# Nanobody variants against a Eubacteriales YD repeat-containing protein

The target is a YD repeat-containing protein from Eubacteriales.

Target sequence: MKLIGYREANFRPDNGKGEEIKGYMIYLGNEIDPRRGGGMEAERQYLTQSKIDREGISLPELCGKDVNVYYNRYGKIASIRPMDD

Starting nanobody, numbered sequentially along the chain like the target: QVQLVESGGGLVQAGGSLRLSCAASGYTFDNSFMGWYRQAPGKERELVAGIFDDGDDTYYADSVKGRFTISRDNAKNTVYLQMNSLKPEDTAVYYCAAQRLDYDFTTYWGQGTQVTVSS

In silico complex, binder last:
């Protein structure tokens, strides 16, 4: 799986009131079997800055690279690590 | 069509407990922030507790930490707020809200449930 990209996605839960919650929308891809189609399957998930910090994820270092994605029991990203670790 | 329906409000003595429920229909919790908000008369609405769709990240206002617990039941598409050690200051209309974590951060609101804590 490849980290295709990431972008800031900060929001204020109370429609622009209260404290801003920081995070990123991230984009992941897998190659589609060329016998069945072409290109990549893509998915997106939101990661809080809190999770990024807690899990030691470096989006700039991982962007454009193959990564190992670890999921929790809800099917959401728990962590992302460089492939070959 | 998205609907959020709160329940579990009422009148309770100080020191008591209530559990609020928010049942969602026409909405899945994927890529969402679910929050409980409250508004007392003459005050601005405030975020009381929130939970992200990953089940790992929660938020609590300082005034309720240690007393309130937010949780979710994905099978029932429901979010709960357990409120313990209630104080007269907790008296408010409590609202459930769902906020999409995408480009526009669209928010859907319930109609609210009254919580009244008598001294």
């Amino acid at each position: 799986m490849k980290l295709i990209g990431y972008r800031e996605a900060n929001f204020r839960p109370d429609n622009g009131k209260g404290e801003e919650i920081k995070g990123y929308m991230i984009y992941l891809g897998n190659e589609i079997d060329p016998r069945r189609g072409g290109g990549m399957e893509a998915e997106r998930q939101y990661l809080t800055q809190s999770k990024i910090d807690r899990e030691g994820i470096s989006l700039p270092e991982l962007c454009g690279k193959d990564v190992n994605v670890y999921y929790n029991r809800y099917g959401k990203i728990a962590s992302i690590r460089p492939m070959d670790d | 069509q998205v609907q959020l329906v709160e329940s579990g409000g009422g009148l309770v003595q100080a020191g008591g407990s209530l559990r609020l429920s928010c049942a969602a229909s026409g909405y899945t919790f994927d890529n969402s922030f679910m929050g409980w908000y409250r508004q007392a008369p003459g005050k601005e609405r405030e975020l009381v507790a929130g939970i992200f769709d990953d089940g790992d990240d929660t938020y609590y206002a300082d005034s309720v930490k240690g007393r309130f617990t937010i949780s979710r039941d994905n099978a029932k598409n429901t979010v709960y707020l357990q409120m313990n050690s209630l104080k007269p200051e907790d008296t408010a209309v409590y609202y459930c809200a769902a906020q999409r974590l995408d480009y526009d951060f669209t928010t859907y609101w319930g109609q609210g449930t009254q919580v009244t804590v008598s001294s």

All structures and binding outcomes here are computed predictions, not laboratory measurements.

## CDR2 and the surface around target Thr48 and Lys76

The first variant makes three mutations in the nanobody: D56E and D57E in CDR2, and Q99I in CDR3. Asp56 grazes target Asn72, Asp57 hydrogen-bonds to target Thr48 and forms a salt bridge with Arg54, and Gln99 rests on target Phe11. Together they are expected to help greatly, and the variant becomes the running best.

Glu56 hydrogen-bonds to Asn72, Glu57 keeps the Thr48 bond while trading Arg54 for packing against target Lys51, and Ile99 covers target Pro13 as well as Phe11. Longer acidic side chains and a nonpolar residue beside two rings plausibly fit better, though their shares cannot be separated.

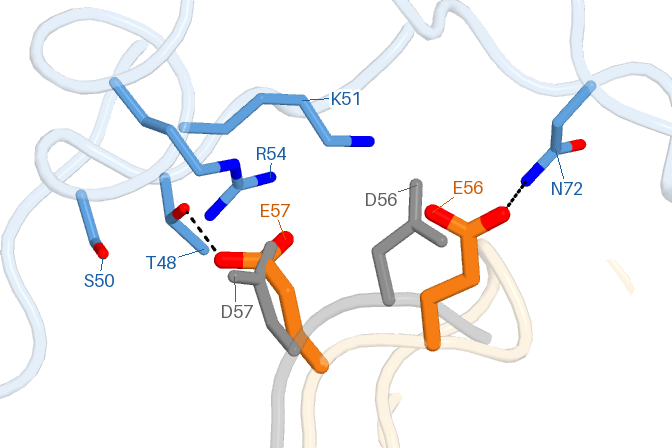
D56E and D57E near target Thr48, Lys51, Arg54 and Asn72, with old side chains in gray, new ones in orange and target residues in blue. Dashes in these pictures mark polar contacts in a single prediction; the text counts only contacts that most of the models share.

Next come D53E in CDR2 and F105L in CDR3. Asp53 forms a salt bridge with target Lys76, while Phe105 lies across target Ala9, Asn10, Phe11 and Tyr46. The pair is predicted to be strongly deleterious and is dropped. Glu53 retains the salt bridge, but Leu105 reaches only Phe11, so the loss of the broad aromatic face is a likely contributor.

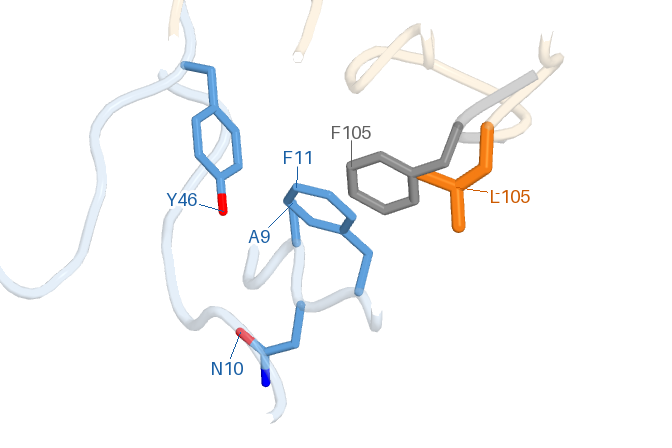
F105L beside target Ala9, Asn10, Phe11 and Tyr46.

N31G in CDR1 and D53G replace two residues that hold target Lys76, Asn31 by a hydrogen bond and Asp53 by its salt bridge. This is expected to hurt badly. Both glycines merely brush the lysine, which suggests that it needs polar side chains around its charged tip. Glycine may also loosen the loops.

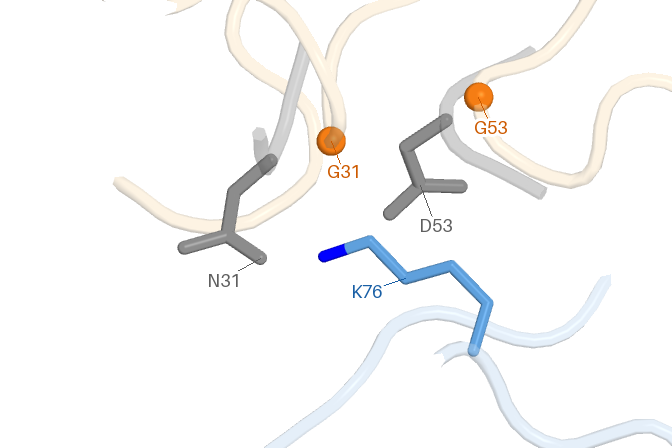
D53G and N31G around target Lys76.

Another variant combines D30L, E57G and Y103H, one in each CDR. Asp30 bonds to target Lys76 through its backbone, Glu57 engages target Thr48 and Lys51, and Tyr103 has no lasting contact in the running best. The prediction is deleterious, so none is kept. Leu30 only skims target Tyr74, His103 skims target Arg44, and Gly57 loses touch with the target. Nanobody residues 54 and 56 also lose their bonds to target Asn72, so weaker anchoring of CDR2 may be part of the cost.

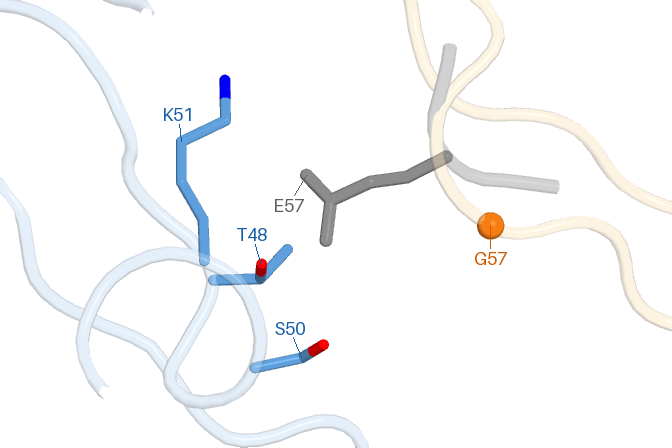
E57G near target Thr48, Ser50 and Lys51.

D54T is paired with D102E. In CDR2, Asp54 forms a salt bridge with target Lys51, leans on Lys76 and bonds to Asn72 through its backbone; in CDR3, Asp102 lightly touches target Met25 and Arg44. The variant is expected to hurt. Glu102 stays marginal, and Thr54 preserves the Asn72 and Lys76 contacts but cannot form the salt bridge. A negative charge probably suits this spot between two lysines.

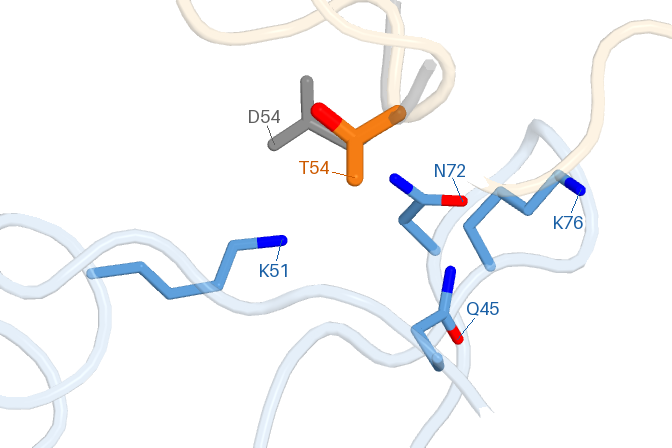
D54T among target Gln45, Lys51, Asn72 and Lys76.

## The interface rim and the CDR2 contact with target Tyr46

D30S and R100L alter Asp30, with its backbone bond to target Lys76, and Arg100, a CDR3 residue with no stable target contact. They are predicted to be beneficial, and both enter the running best. Ser30 makes the same backbone bond, and Leu100 also stays clear of the target, so the contacts do not explain the gain.

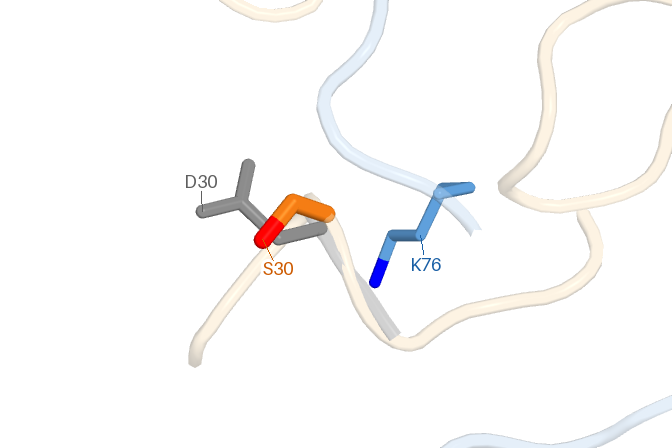
D30S next to target Lys76.

The following variant carries F52M and Y103D. Phe52 in CDR2 packs against target Phe11, Ile21, Tyr46 and Thr48, whereas Tyr103 holds nothing consistently. This combination is expected to help and becomes the running best.

Met52 touches only Tyr46 and Thr48, but nanobody Phe33 regains a contact with Ile21 that it had in the starting design, and Asp54 packs against target Lys51. A flexible methionine may let its neighbors settle. Asp103 finds no regular partner, although its charge could complement target Arg7 and Arg44 nearby.

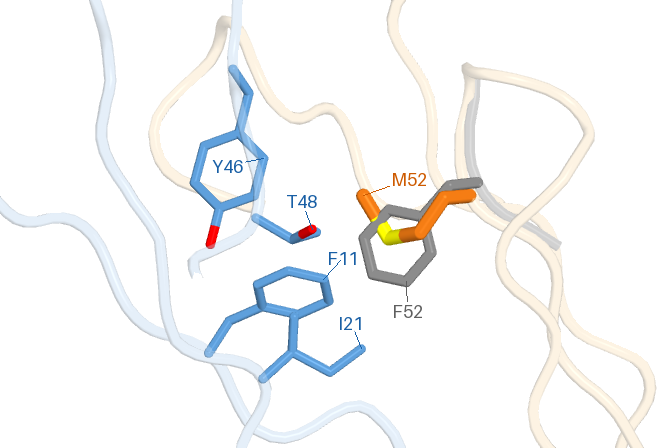
F52M beside target Phe11, Ile21, Tyr46 and Thr48.

D53T, D54S and F105V change the aspartates paired with target Lys76 and Lys51, along with the phenylalanine spanning target Ala9 to Phe11 and Tyr46. The set is predicted to be highly deleterious. Thr53 still leans on Lys76, Ser54 makes only glancing contacts, and Val105 keeps just Phe11. Both salt bridges vanish, as do the CDR1 bonds to Lys76, so the variant probably weakens the charged and aromatic regions at once.

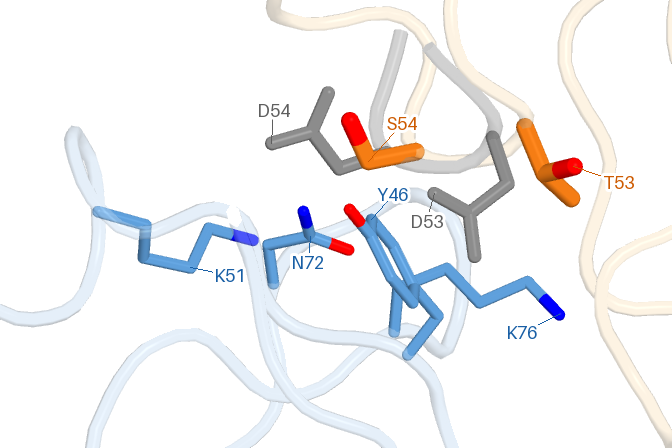
D54S and D53T near target Tyr46, Lys51, Asn72 and Lys76.

## CDR3 and the strand carrying target Phe11

E56T, E57D and F105Y are tried together. Glu56 by now only grazes target Asn72, Glu57 bonds to and packs against target Thr48, and Phe105 covers the Phe11 strand and target Tyr46. A large loss of binding is predicted.

Thr56 brushes target Arg54, and Asp57 bonds to Thr48 and target Ser50 but no longer packs on Thr48. Tyr105 stays on Phe11 and bonds to the backbone of target Ala9 and Asn10, yet leaves Tyr46. The new hydrogen bonds apparently do not repay the lost packing and the loss of the bond from nanobody Asp54 to Asn72.

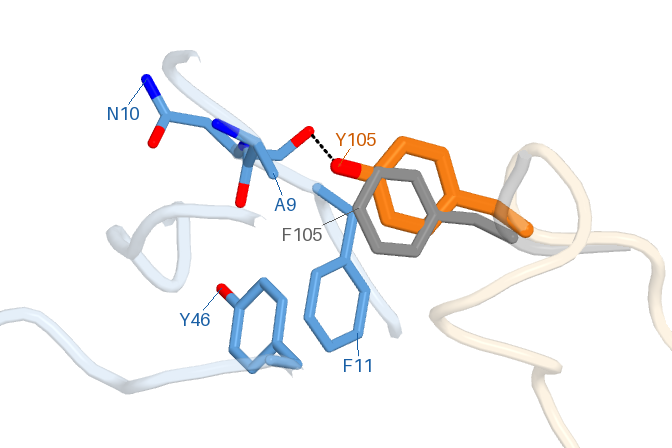
F105Y against target Ala9, Asn10, Phe11 and Tyr46.

F105L returns, now with D102N. Phe105 has its usual broad footprint, and Asp102 at this stage bonds through its backbone to target Arg44. These mutations are expected to hurt. Leu105 again touches only target Phe11, and Asn102 loses the bond. Nanobody Asp103 picks up salt bridges with target Arg7 and Arg44, but these seem insufficient to compensate.

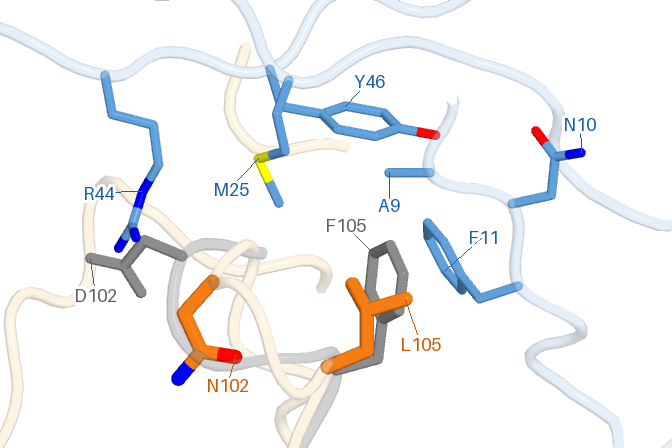
F105L and D102N near target Ala9, Asn10, Phe11, Met25, Arg44 and Tyr46.

Y59R and F105E put charges in place of Tyr59, which sits on target Ile21 from the end of CDR2, and Phe105, on the Phe11 strand. The result is predicted to be deleterious. Arg59 still packs against Ile21, while Glu105 retains only Phe11. A carboxylate is probably a poor substitute for a ring on this largely nonpolar surface.

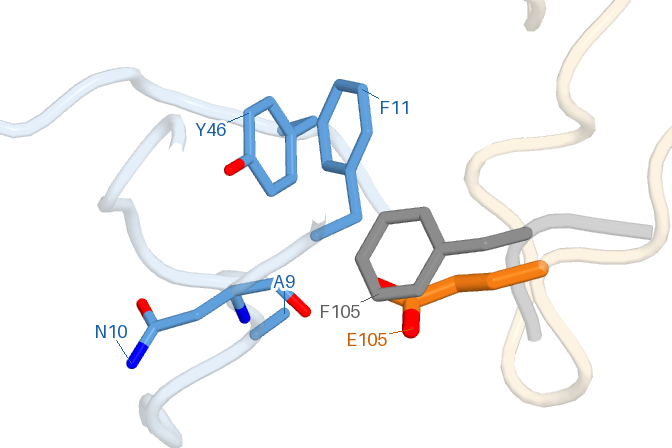
F105E beside target Ala9, Asn10, Phe11 and Tyr46.

N31Q, G55I and I99Y each enlarge a residue. Asn31 bonds to target Lys76, Gly55 in CDR2 skims target Tyr74, and Ile99 covers target Phe11 and Pro13. The three are expected to hurt substantially. Gln31 loses the Lys76 bond, whereas Ile55 packs on Tyr74 and Tyr99 adds a bond to the Pro13 backbone while keeping its packing. The lost bond may matter, as may strain from replacing a loop glycine, which contacts would not reveal.

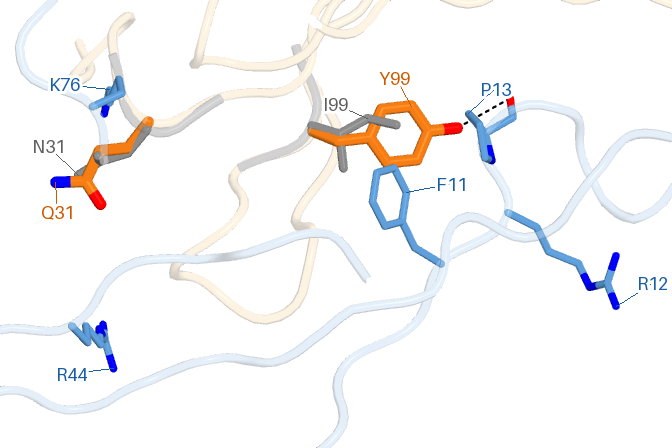
I99Y and N31Q with target Phe11, Pro13, Arg44 and Lys76.

The next variant brings together Y59R, L101Q and F105N. Tyr59 rests on target Ile21, and both Leu101 and Phe105 in CDR3 pack against target Phe11 and Tyr46. It is predicted to be strongly deleterious.

Arg59 adds target Pro13 and a bond to the Glu19 backbone, and Asn105 bonds to the target Asn10 backbone. However, Gln101 leaves Phe11, Asn105 leaves Tyr46, and nanobody Met52 loses its packing. Polar amides likely break up the hydrophobic cluster around the two target rings.

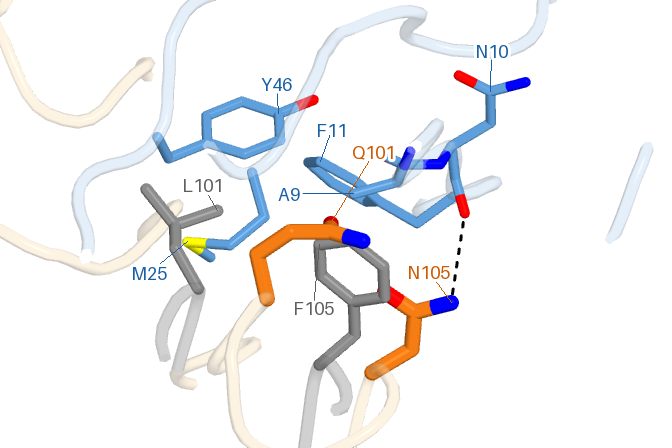
F105N and L101Q near target Ala9, Asn10, Phe11, Met25 and Tyr46.

F105N also appears with D53E and Y59I. Besides the Phe105 footprint, these affect the Asp53 salt bridge to target Lys76 and the Tyr59 contact with target Ile21. This too is expected to hurt a great deal. Glu53 keeps the bridge and adds contacts with target Tyr46, Ile59 shifts to target Pro13, and Asn105 again holds only Asn10 and Phe11. Lost aromatic packing is a plausible cause, though glutamate at position 53 may carry its own cost.

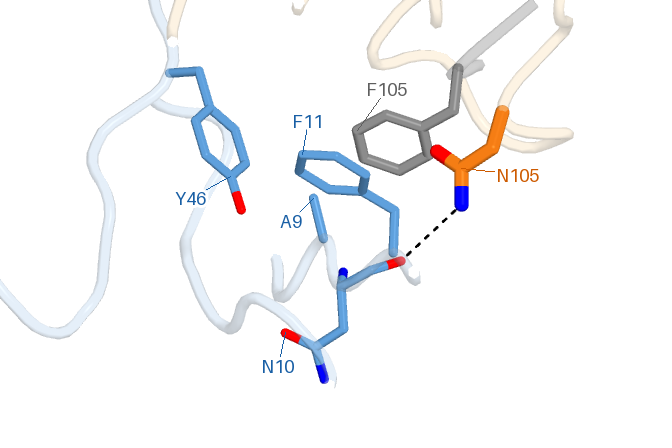
F105N by target Ala9, Asn10, Phe11 and Tyr46.

## The CDR2 tip beside target Lys51 and Tyr74

D54L and L101V replace Asp54, which engages target Lys51, Asn72 and Lys76, and Leu101, which lies on target Phe11 and Tyr46. The prediction is markedly deleterious. Val101 preserves both contacts, but Leu54 keeps only Lys76, and nanobody Asp53 stops packing against that lysine. This points toward a poor match between leucine and the charged site, although the shorter valine is not cleared.

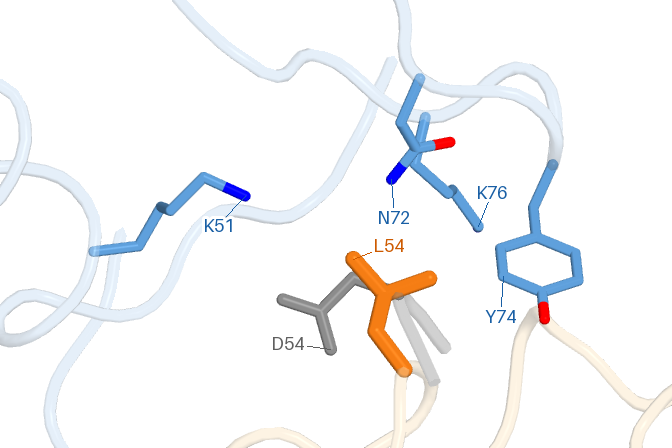
D54L among target Lys51, Asn72, Tyr74 and Lys76.

D54Y and L101D revisit those residues, the aspartate between the target's lysines and the leucine on its aromatic rings. They are expected to hurt severely. Tyr54 contacts target Tyr74 and Lys76 instead of Lys51 and Asn72, and Asp101 loses Phe11. Nanobody Asp53 and Glu56 take over pairing with Lys51, but Asn31 lets go of Lys76. The rearrangement probably cannot offset an acid placed in the hydrophobic cluster and another removed from the basic site.

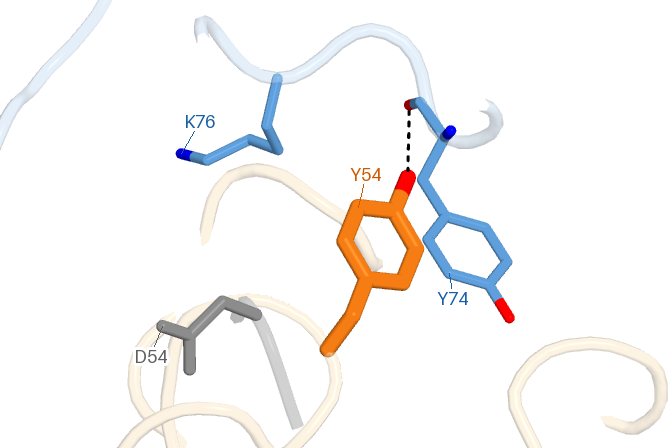
D54Y near target Tyr74 and Lys76, with the old binder laid onto the new pose.

G55R and Y59R introduce arginines where Gly55 brushes target Tyr74 and Tyr59 packs on target Ile21. The pair is predicted to be very deleterious. Arg55 packs against Tyr74, and Arg59 keeps Ile21 while bonding to the target Glu19 backbone, but nanobody Asp54 loses its Asn72 bond and its packing on Lys51. As with isoleucine, a side chain at position 55 may strain the loop, and added positive charge may suit this basic surface poorly.

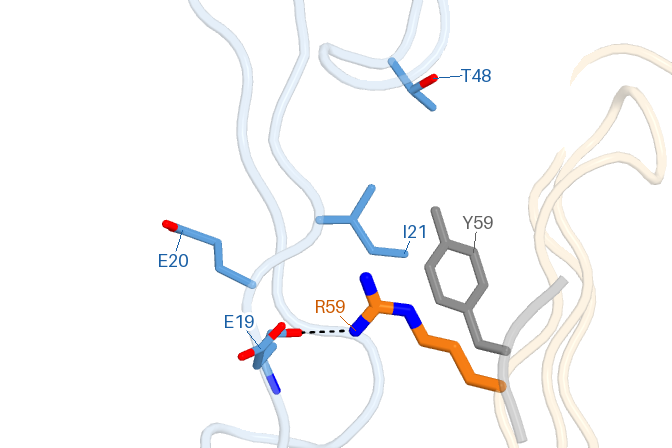
Y59R near target Glu19, Glu20, Ile21 and Thr48.

## What the target wants from a binder

The best design overall carries D30S, F52M, D56E, D57E, Q99I, R100L and Y103D. Its interface is modelled with confidence, and it is predicted to bind far better than the starting nanobody.

Final sequence: QVQLVESGGGLVQAGGSLRLSCAASGYTFSNSFMGWYRQAPGKERELVAGIMDDGEETYYADSVKGRFTISRDNAKNTVYLQMNSLKPEDTAVYYCAAILLDDDFTTYWGQGTQVTVSS

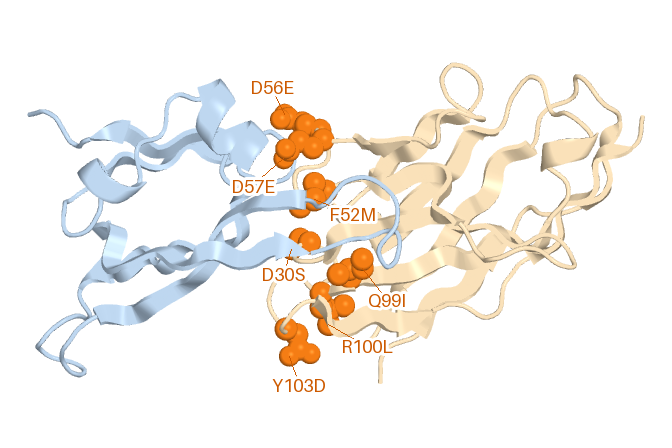
The whole final complex, with the target in pale blue, the binder in pale orange and side chains that differ from the start as orange spheres.

The predictions favor nonpolar coverage of target Phe11, Pro13, Ile21 and Tyr46. Nanobody Phe33, Met52, Tyr59, Ile99, Leu101 and Phe105 supply it, with framework Tyr37 and Leu47 at Pro13. Every variant replacing Phe105 fares worse, as does every one replacing Tyr59 or Leu101, though each includes other mutations.

On the basic side, they favor Asp53 for target Lys76, supported by nanobody Asn31, and Asp54 for target Lys51. Glu57 suits target Thr48, and glycine is the safer choice at position 55. Nanobody positions 30, 100 and 103 appear more open to change.

The predictions argue against neutralizing the CDR2 aspartates, adding bulk at position 55, and putting smaller or polar residues in the hydrophobic cluster of CDR3, even when these bring new hydrogen bonds.